The target is a bacterial J domain-containing protein. Its binding site is a mostly helical surface that mixes nonpolar side chains with polar and charged ones.

Target sequence: MDEHFKLQVNSLVKVMDDLDYYQILKLDQMAFDDDIKRAYFEESRLYHPDKYFNEPLEFQTMVTQVFKRVCEAYKVLCDKERRALYTRQISGPDRKKFLRFDLKVLEQERAKKEDEGQTPMGKKYYQLAKAAIQNKDFKGAKINLQLAVKMEPRNSTFAEKLKEVEDVLAMRRKL

Starting minibinder sequence: SEELERLRRQLRALYLERTKVYNLYRAKGPSKENKAEYDRQQKRLAKEIKKVEKQEKEAEARQ

Predicted starting complex, target first:
């Protein structure tokens, strides 16, 4: 066994929790998808535990830890949505919290993203409704939201917003 | 303590540098010049890591 490689594995285990997935794969954050795939194949082949079955158990444990982190890095970076969120989070002030990707964070981000329309007309009517709400024209907002719902009947964001505006209008009638 | 935390930060930086020296050698590939530079850097790092590890153990024992 190459003694320099054993030192490499030993060093990585000690520092990899301080590295982002790009650093694990030895990539720039601007890496292309093909670069990510190539780096993954090279790194996963290098650290694959099956190559080291004759080594002491302590080394096999360490190389397995590195291999798992390489695989984890690829699973996130090969997915456009996961990569985009991950890269934003590690570039922010809380980098250390986000070095390892948590799928629950992605689900929370999806929940924050409102479905503002899938069709050109659905999008248009929703934007008009938002502008009307900002101007406190709730009757105008209702009309545009009704049109948005008609264009996209399964859009839960449109339906929810229409109900909110209807509730505001109902409150006004009681005054 | 502040001394123990400083030594541990220094160790992590040295371990990280050791990984970078290895990765650079992998990227450049073997040549007489590249191997000589690699061996020099590894020897330097091995000595410094050993020194700082000893200091870290001594500082920990004083806690």
């Amino acid at each position: 066994m190459d003694e320099h490689f054993k030192l490499q594995v030993n060093s990585l285990v000690k520092v990899m929790d301080d590295l982002d997935y790009y650093q694990i794969l030895k990539l720039d954050q601007m890496a292309f998808d093909d670069d990510i795939k190539r780096a993954y194949f090279e790194e996963s082949r290098l650290y694959h535990p099956d190559k080291y079955f004759n080594e002491p158990l302590e080394f096999q444990t360490m190389v397995t830890q590195v291999f798992k982190r390489v695989c984890e890095a690829y699973k996130v970076l090969c997915d456009k949505e996961r990569r985009a969120l991950y890269t934003r989070q590690i570039s922010g002030p809380d980098r250390k919290k986000f070095l390892r990707f948590d799928l629950k964070v992605l689900e929370q981000e999806r929940a924050k993203k409102e479905d503002e329309g899938q069709t050109p007309m659905g999008k248009k009517y929703y934007q008009l409704a938002k502008a009307a709400i900002q101007n406190k024209d709730f009757k105008g907002a209702k009309i545009n939201l009704q049109l948005a719902v008609k264009m996209e009947p399964r859009n839960s964001t449109f339906a929810e917003k229409l109900k909110e505006v209807e509730d505001v209008l109902a409150m006004r009638r009681k005054l | 303590s502040e001394e123990l935390e400083r030594l541990r930060r220094q160790l992590r930086a040295l371990y990280l540098e050791r990984t970078k020296v290895y990765n650079l050698y992998r990227a450049k590939g073997p040549s007489k010049e590249n191997k000589a530079e690699y061996d020099r850097q590894q020897k330097r790092l091995a000595k410094e890591i050993k020194k700082v590890e000893k200091q870290e153990k001594e500082a920990e024992a004083r806690q």

The binder lays its first helix across target residues including His4, Gln8, Ser11, Lys14 and Val15, while its second helix reaches target His4. All the complexes described here are computer models, and the binding outcomes are predictions drawn from them, not measurements. Each trial makes one or more replacements in the best design so far, called the parent.

Is R12I, which replaces the binder arginine that forms a salt bridge with target Asp18, an improvement or a regression in predicted binding? It is a regression, and the starting design remains the parent. Ile12 still rests against Asp18, but a hydrocarbon cannot pair with a negative charge, which probably explains the loss.

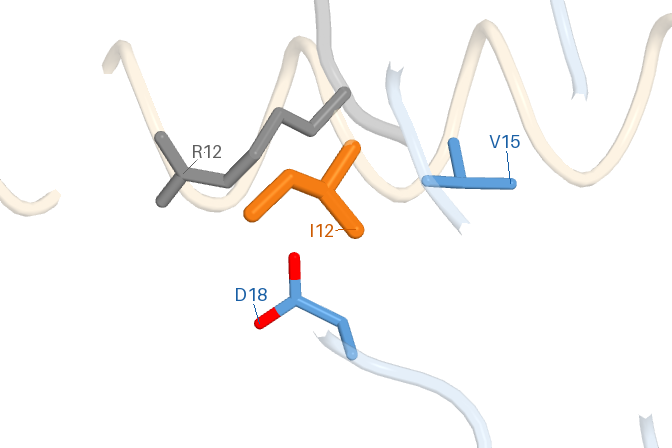
R12I is shown near target Val15 and Asp18, with the old side chain gray, the new one orange and target residues blue. Only one of the repeated predictions is pictured each time, with dashes for its possible hydrogen bonds; a bond that most other predictions lack is treated as absent in the text.

Binder Tyr38 lies against target His4 and hydrogen-bonds to it, while binder Asp39 only grazes it. Does Y38T+D39S leave predicted binding intact? Yes, and it improves it, so this variant becomes the parent. Thr38 touches His4 without the hydrogen bond, Ser39 stays peripheral, and binder Gln42 now meets target Leu7. Smaller side chains may let the second helix settle differently, though neither replacement can be credited alone.

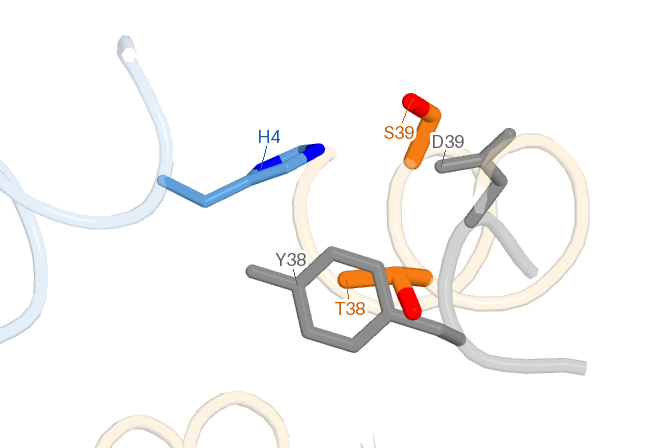
Y38T+D39S is shown beside target His4.

Binder Arg26 forms a salt bridge with target Glu43 and leans on target Leu46, close to the like charge of target Lys26. What is the impact of R26G on binding strength? Predicted strength falls sharply, and the parent stays. The variant has no reliably modeled position on the target. Glycine offers neither charge nor packing surface, and its flexibility may also weaken the helix.

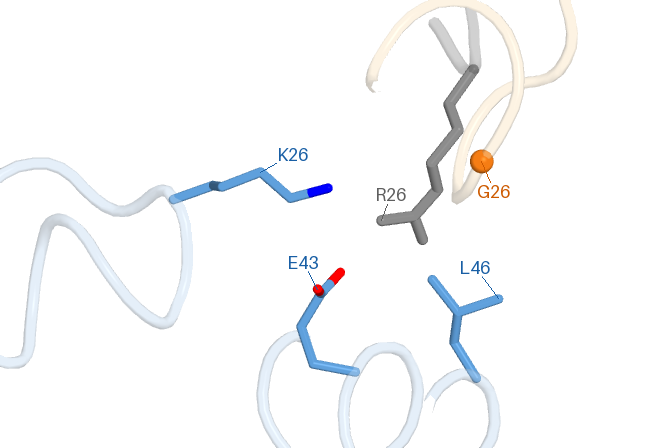
R26G is overlaid on the parent's pose, with target Lys26, Glu43 and Leu46.

Binder Tyr15 rests on target Ser11 and Lys14. Binder Arg18 touches target Leu7, hydrogen-bonds to Asn10 and Ser11, and sits near the positive Lys14. Is Y15E+R18L an improvement or a regression? It is a large predicted regression and is not kept. No dependable arrangement of the complex emerges. Losing an aromatic ring together with the arginine's hydrogen bonds is a plausible cause, but the effects cannot be separated here.

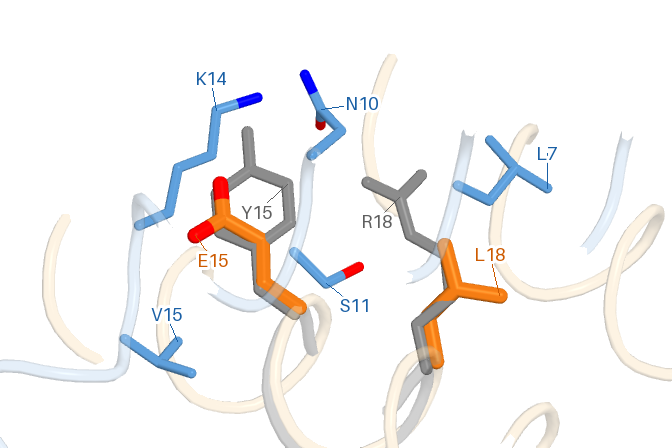
Y15E+R18L is overlaid on the parent's pose, with target Leu7, Asn10, Ser11 and Lys14.

Glu53, on the binder's second helix, only brushes target Lys14. Does E53G leave binding intact? No, it severely impairs predicted binding, and the parent stands. The binder's placement becomes uncertain. So faint a contact does not explain the result, but glycine may destabilize the helix, or the negative charge may matter at a distance.

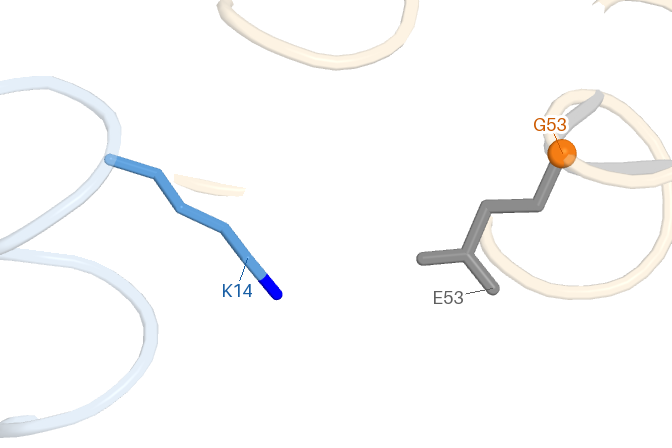
E53G is overlaid on the parent's pose beside target Lys14.

How does R18F affect binding strength, given that binder Arg18 touches target Leu7 and hydrogen-bonds to Asn10 and Ser11, near Lys14? Predicted strength increases, and the variant becomes the parent. Phe18 nestles against target His4, Leu7 and Gln8. On the binder's second helix, Gln42 leaves Leu7 to hydrogen-bond with His4, Ile49 reaches Leu7, and Thr38 loses touch with His4. The ring's packing, perhaps helped by removing a positive charge near Lys14, seems to outweigh the lost hydrogen bonds.

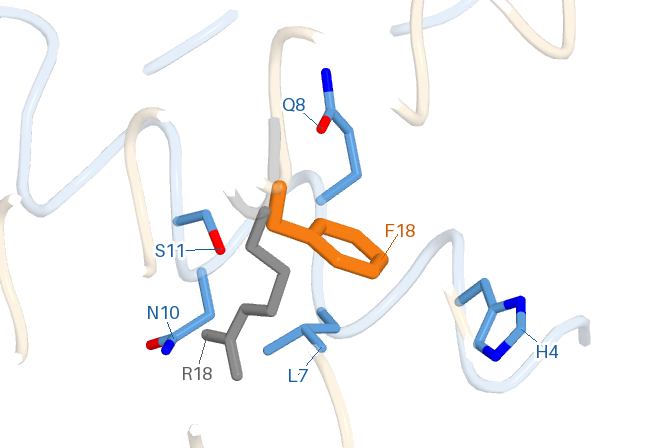
R18F is shown among target His4, Leu7, Gln8, Asn10 and Ser11.

In this parent, binder Arg12 only skims target Val15, while binder Tyr15 still lies on target Ser11 and Lys14. Is R12M+Y15A a step forward or back for binding? The prediction is a large step back, so the pair is dropped. The modeled complex is too uncertain to assign contacts. Trimming the tyrosine to a methyl group probably removes useful packing, although losing the arginine's charge may contribute.

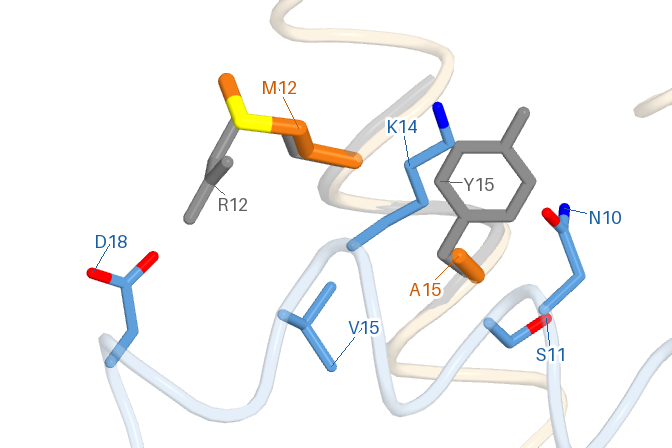
R12M+Y15A is overlaid on the parent's pose, with target Ser11, Lys14, Val15 and Asp18.

Binder Arg26 still pairs with target Glu43 and touches target Leu46. Does R26K leave binding intact? No, predicted binding is greatly impaired, and arginine stays. As with glycine, the binder cannot be placed with confidence. Positive charge alone appears insufficient, and the site may need the reach and the flat, hydrogen-bonding guanidinium group of arginine.

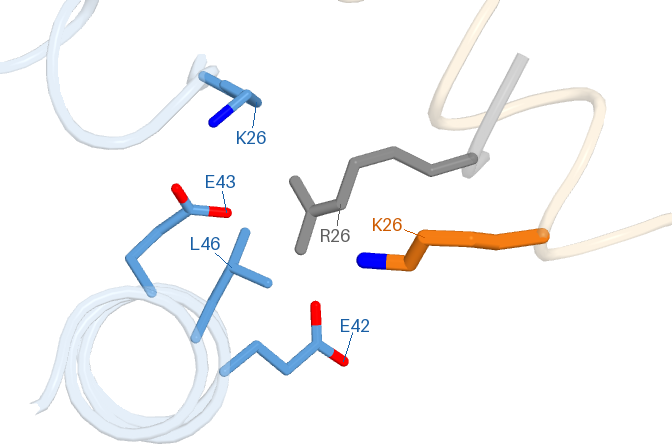
R26K is shown with target Lys26, Glu42, Glu43 and Leu46.

Binder Phe18 contacts target His4, Leu7 and Gln8, whereas binder Lys43 hardly reaches His4. What does F18V+K43L do to binding strength? Computed strength decreases, and the parent is retained. Val18 touches target Leu7 and Ser11, and Leu43 makes no lasting contact. Binder Gln42 and Ala46 take over from Ile49 at Leu7, and binder Asn23 loses its hydrogen bond to Gln8. Valine probably covers this patch less well than the ring, though K43L may share responsibility.

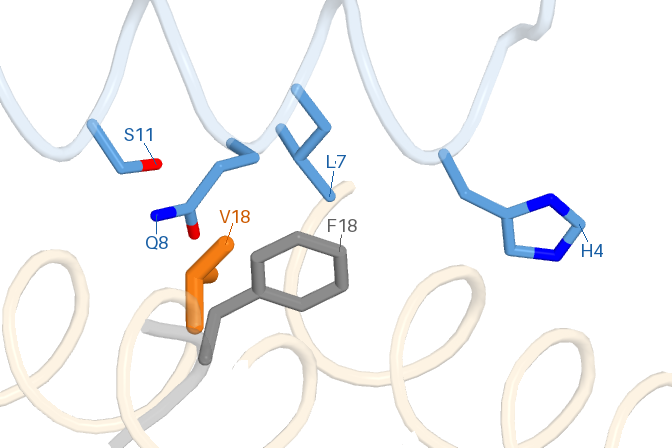
F18V is shown with target His4, Leu7, Gln8 and Ser11.

Is F18L, which puts leucine where the binder's ring meets target His4, Leu7 and Gln8, an improvement or a regression? It is a large regression in predicted binding, so Phe18 stays. Leu18 rests on target Ser11 instead. Binder Gln42 loses its hydrogen bond to His4 and Ile49 leaves Leu7, while binder Lys35 and Thr38 pick up His4 and Tyr15 reaches target Val15. Since the variant with the smaller valine suffers less, shape seems to matter more than bulk, with a flat ring fitting best.

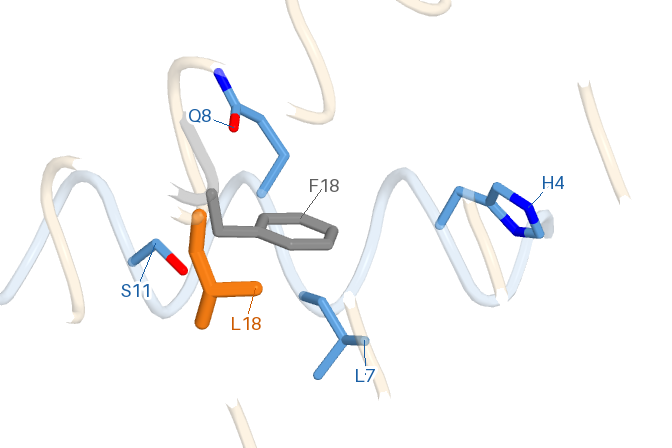
F18L is shown with target His4, Leu7, Gln8 and Ser11.

Does Y15L, which replaces the binder ring lying on target Ser11 and Lys14, preserve binding? No, it badly impairs predicted binding and is not carried forward. Leu15 keeps those contacts and adds target Val15, and binder Glu53 gains a salt bridge with Lys14. These contacts do not explain the loss. Tyrosine's broad face or its hydroxyl may suit this partly polar patch in a way that leucine cannot.

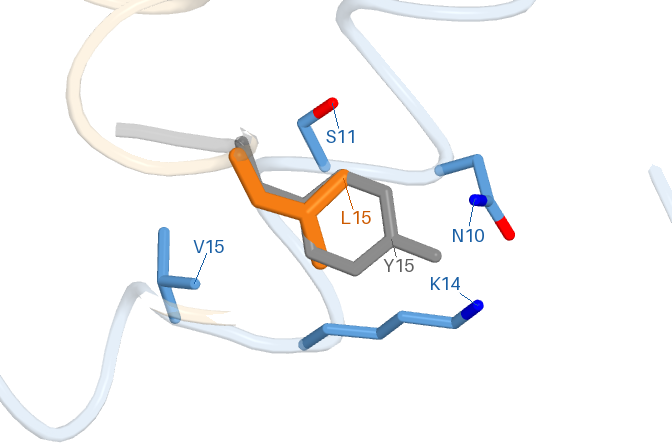
Y15L is shown with target Asn10, Ser11, Lys14 and Val15.

Binder Tyr15 covers target Ser11 and Lys14, and binder Gln42 touches and hydrogen-bonds to target His4. What is the impact of Y15T+Q42N? Predicted binding strength drops steeply, leaving the parent in place. Thr15 meets target Ser11, Leu12 and Val15, and Asn42 touches His4 without the hydrogen bond. The binder shifts: its Arg12 and Leu16 reach target Leu19, while its Thr19 leaves Ser11 and its Tyr22 leaves His4 and Gln8. The shorter side chains may fail to hold the helices in their former position.

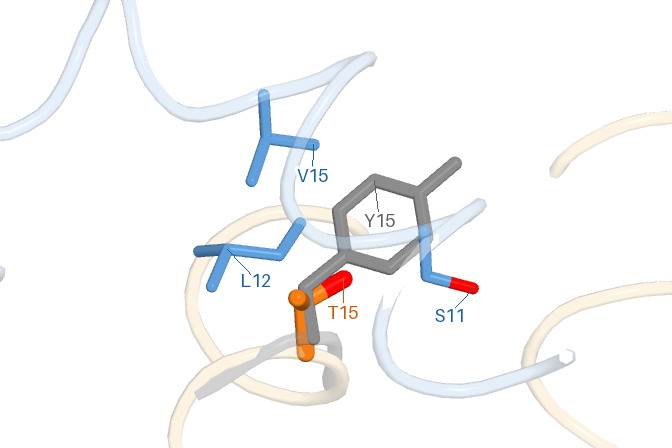
Y15T is shown with target Ser11, Leu12 and Val15, with the parent overlaid on the variant's pose.

Next to Tyr15 and its contacts with target Ser11 and Lys14, binder Leu16 sits on target Val15. Is Y15F+L16Y a gain or a loss for binding? It is a large predicted loss and is set aside. Phe15 keeps the tyrosine's partners, but Tyr16 lies on target Leu19 instead of Val15. Binder Tyr22 loses target His4, and binder Asn23 its hydrogen bond to target Gln8. Extra bulk at position 16 may nudge the helix, though the missing hydroxyl at 15 could also matter.

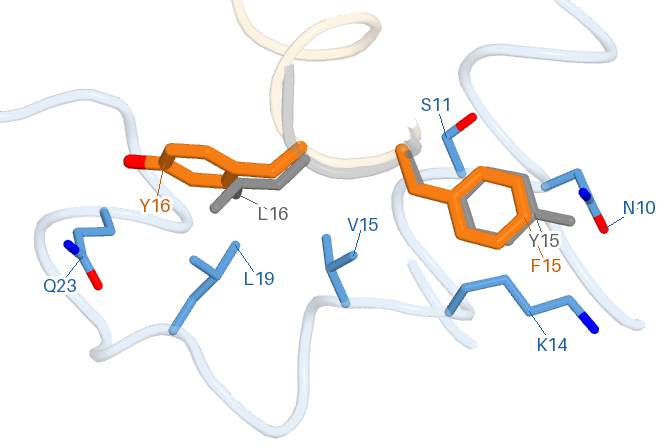
Y15F+L16Y is shown with target Ser11, Lys14, Val15 and Leu19.

Binder Asn23 hydrogen-bonds to target Gln8 and touches target Lys26, while binder Ala46 lies at the fringe of target His4 and Leu7. Does N23L+A46N leave binding intact? No, predicted binding suffers heavily, and the parent is unchanged. The model settles on no trustworthy placement. Leucine cannot make the side-chain hydrogen bond, and asparagine at 46 may crowd the interface, so either could be responsible.

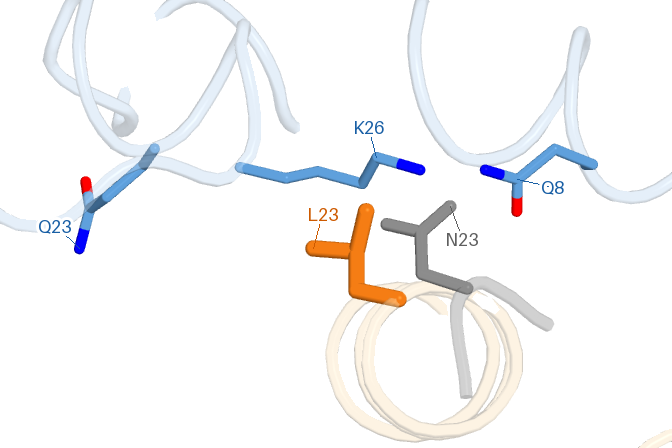
N23L is overlaid on the parent's pose, with target Gln8, Gln23 and Lys26.

Binder Phe18 lies against target His4, Leu7 and Gln8, and binder Asn23 engages target Gln8 and Lys26. How does F18L+N23K change binding strength? Predicted strength decreases greatly, and neither replacement is kept. No clear binding geometry emerges. F18L is already damaging alone, so the lysine's share is unknown, although repulsion from target Lys26 is plausible.

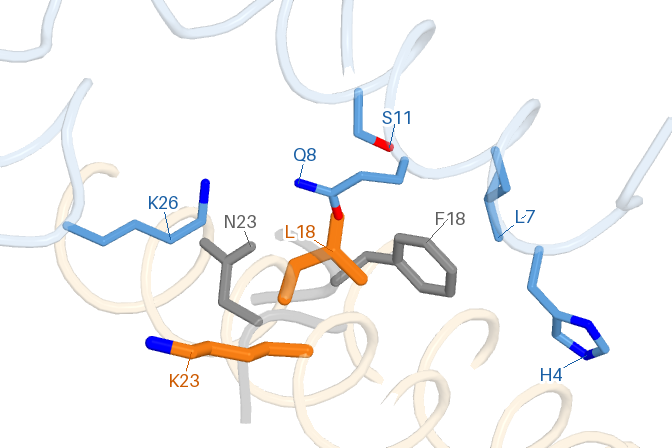
F18L+N23K is shown with target His4, Leu7, Gln8, Ser11 and Lys26.

Neither Tyr25 on the binder's first helix nor Thr38 on its second is in steady contact with the target. Is Y25W+T38Y an improvement or a regression? It is an improvement in predicted binding, and both replacements are kept. Neither Trp25 nor the restored Tyr38 touches the target consistently, so contacts do not explain the gain. The larger rings might help support the binder's own fold, but their separate effects are unknown.

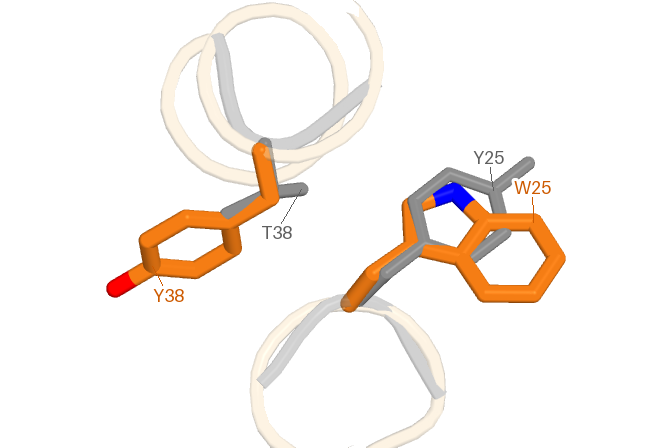
Y25W+T38Y is shown with no target residue near enough to be drawn.

This last variant is the best design overall, with predicted binding far better than that of the start. It carries R18F+Y25W+D39S, since position 38 has returned to tyrosine.

Final sequence: SEELERLRRQLRALYLEFTKVYNLWRAKGPSKENKAEYSRQQKRLAKEIKKVEKQEKEAEARQ

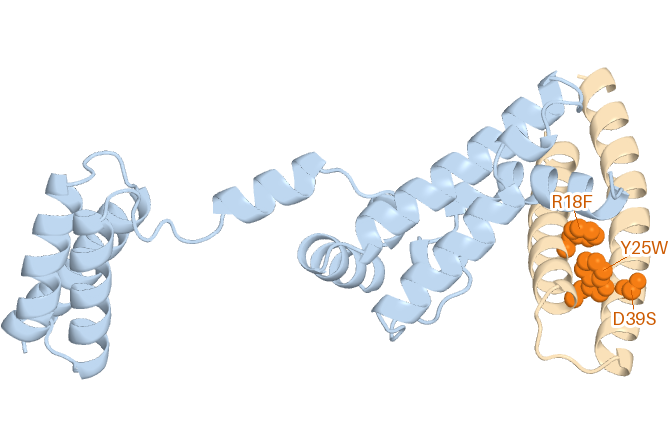
The whole final complex is shown with the target pale blue, the binder pale orange and the side chains of R18F+Y25W+D39S as orange spheres.

For this target, the predictions favor an interface carried by the binder's first helix. The clearest preferences are phenylalanine at 18 against target His4, Leu7 and Gln8, tyrosine at 15 against target Ser11 and Lys14, and arginines at 12 and 26 to pair with target Asp18 and Glu43, respectively. They also support keeping binder Leu16 on target Val15 and binder Asn23 hydrogen-bonded to target Gln8, although these are only ever replaced alongside other residues. Binder Thr19 and Tyr22 complete the face around target Phe5, Gln8 and Leu12 and remain untested. From the second helix, Gln42 offers a hydrogen bond to target His4, and Ile49 a nonpolar contact with target Leu7.

The predictions disfavor aliphatic substitutes for the rings at 15 and 18, isoleucine at 12, glycine at helical positions 26 and 53, and even the seemingly conservative lysine at 26. They suggest matching the shape of each side chain to its patch of the target, since similar charge, similar hydrophobicity or added contacts need not preserve modeled binding.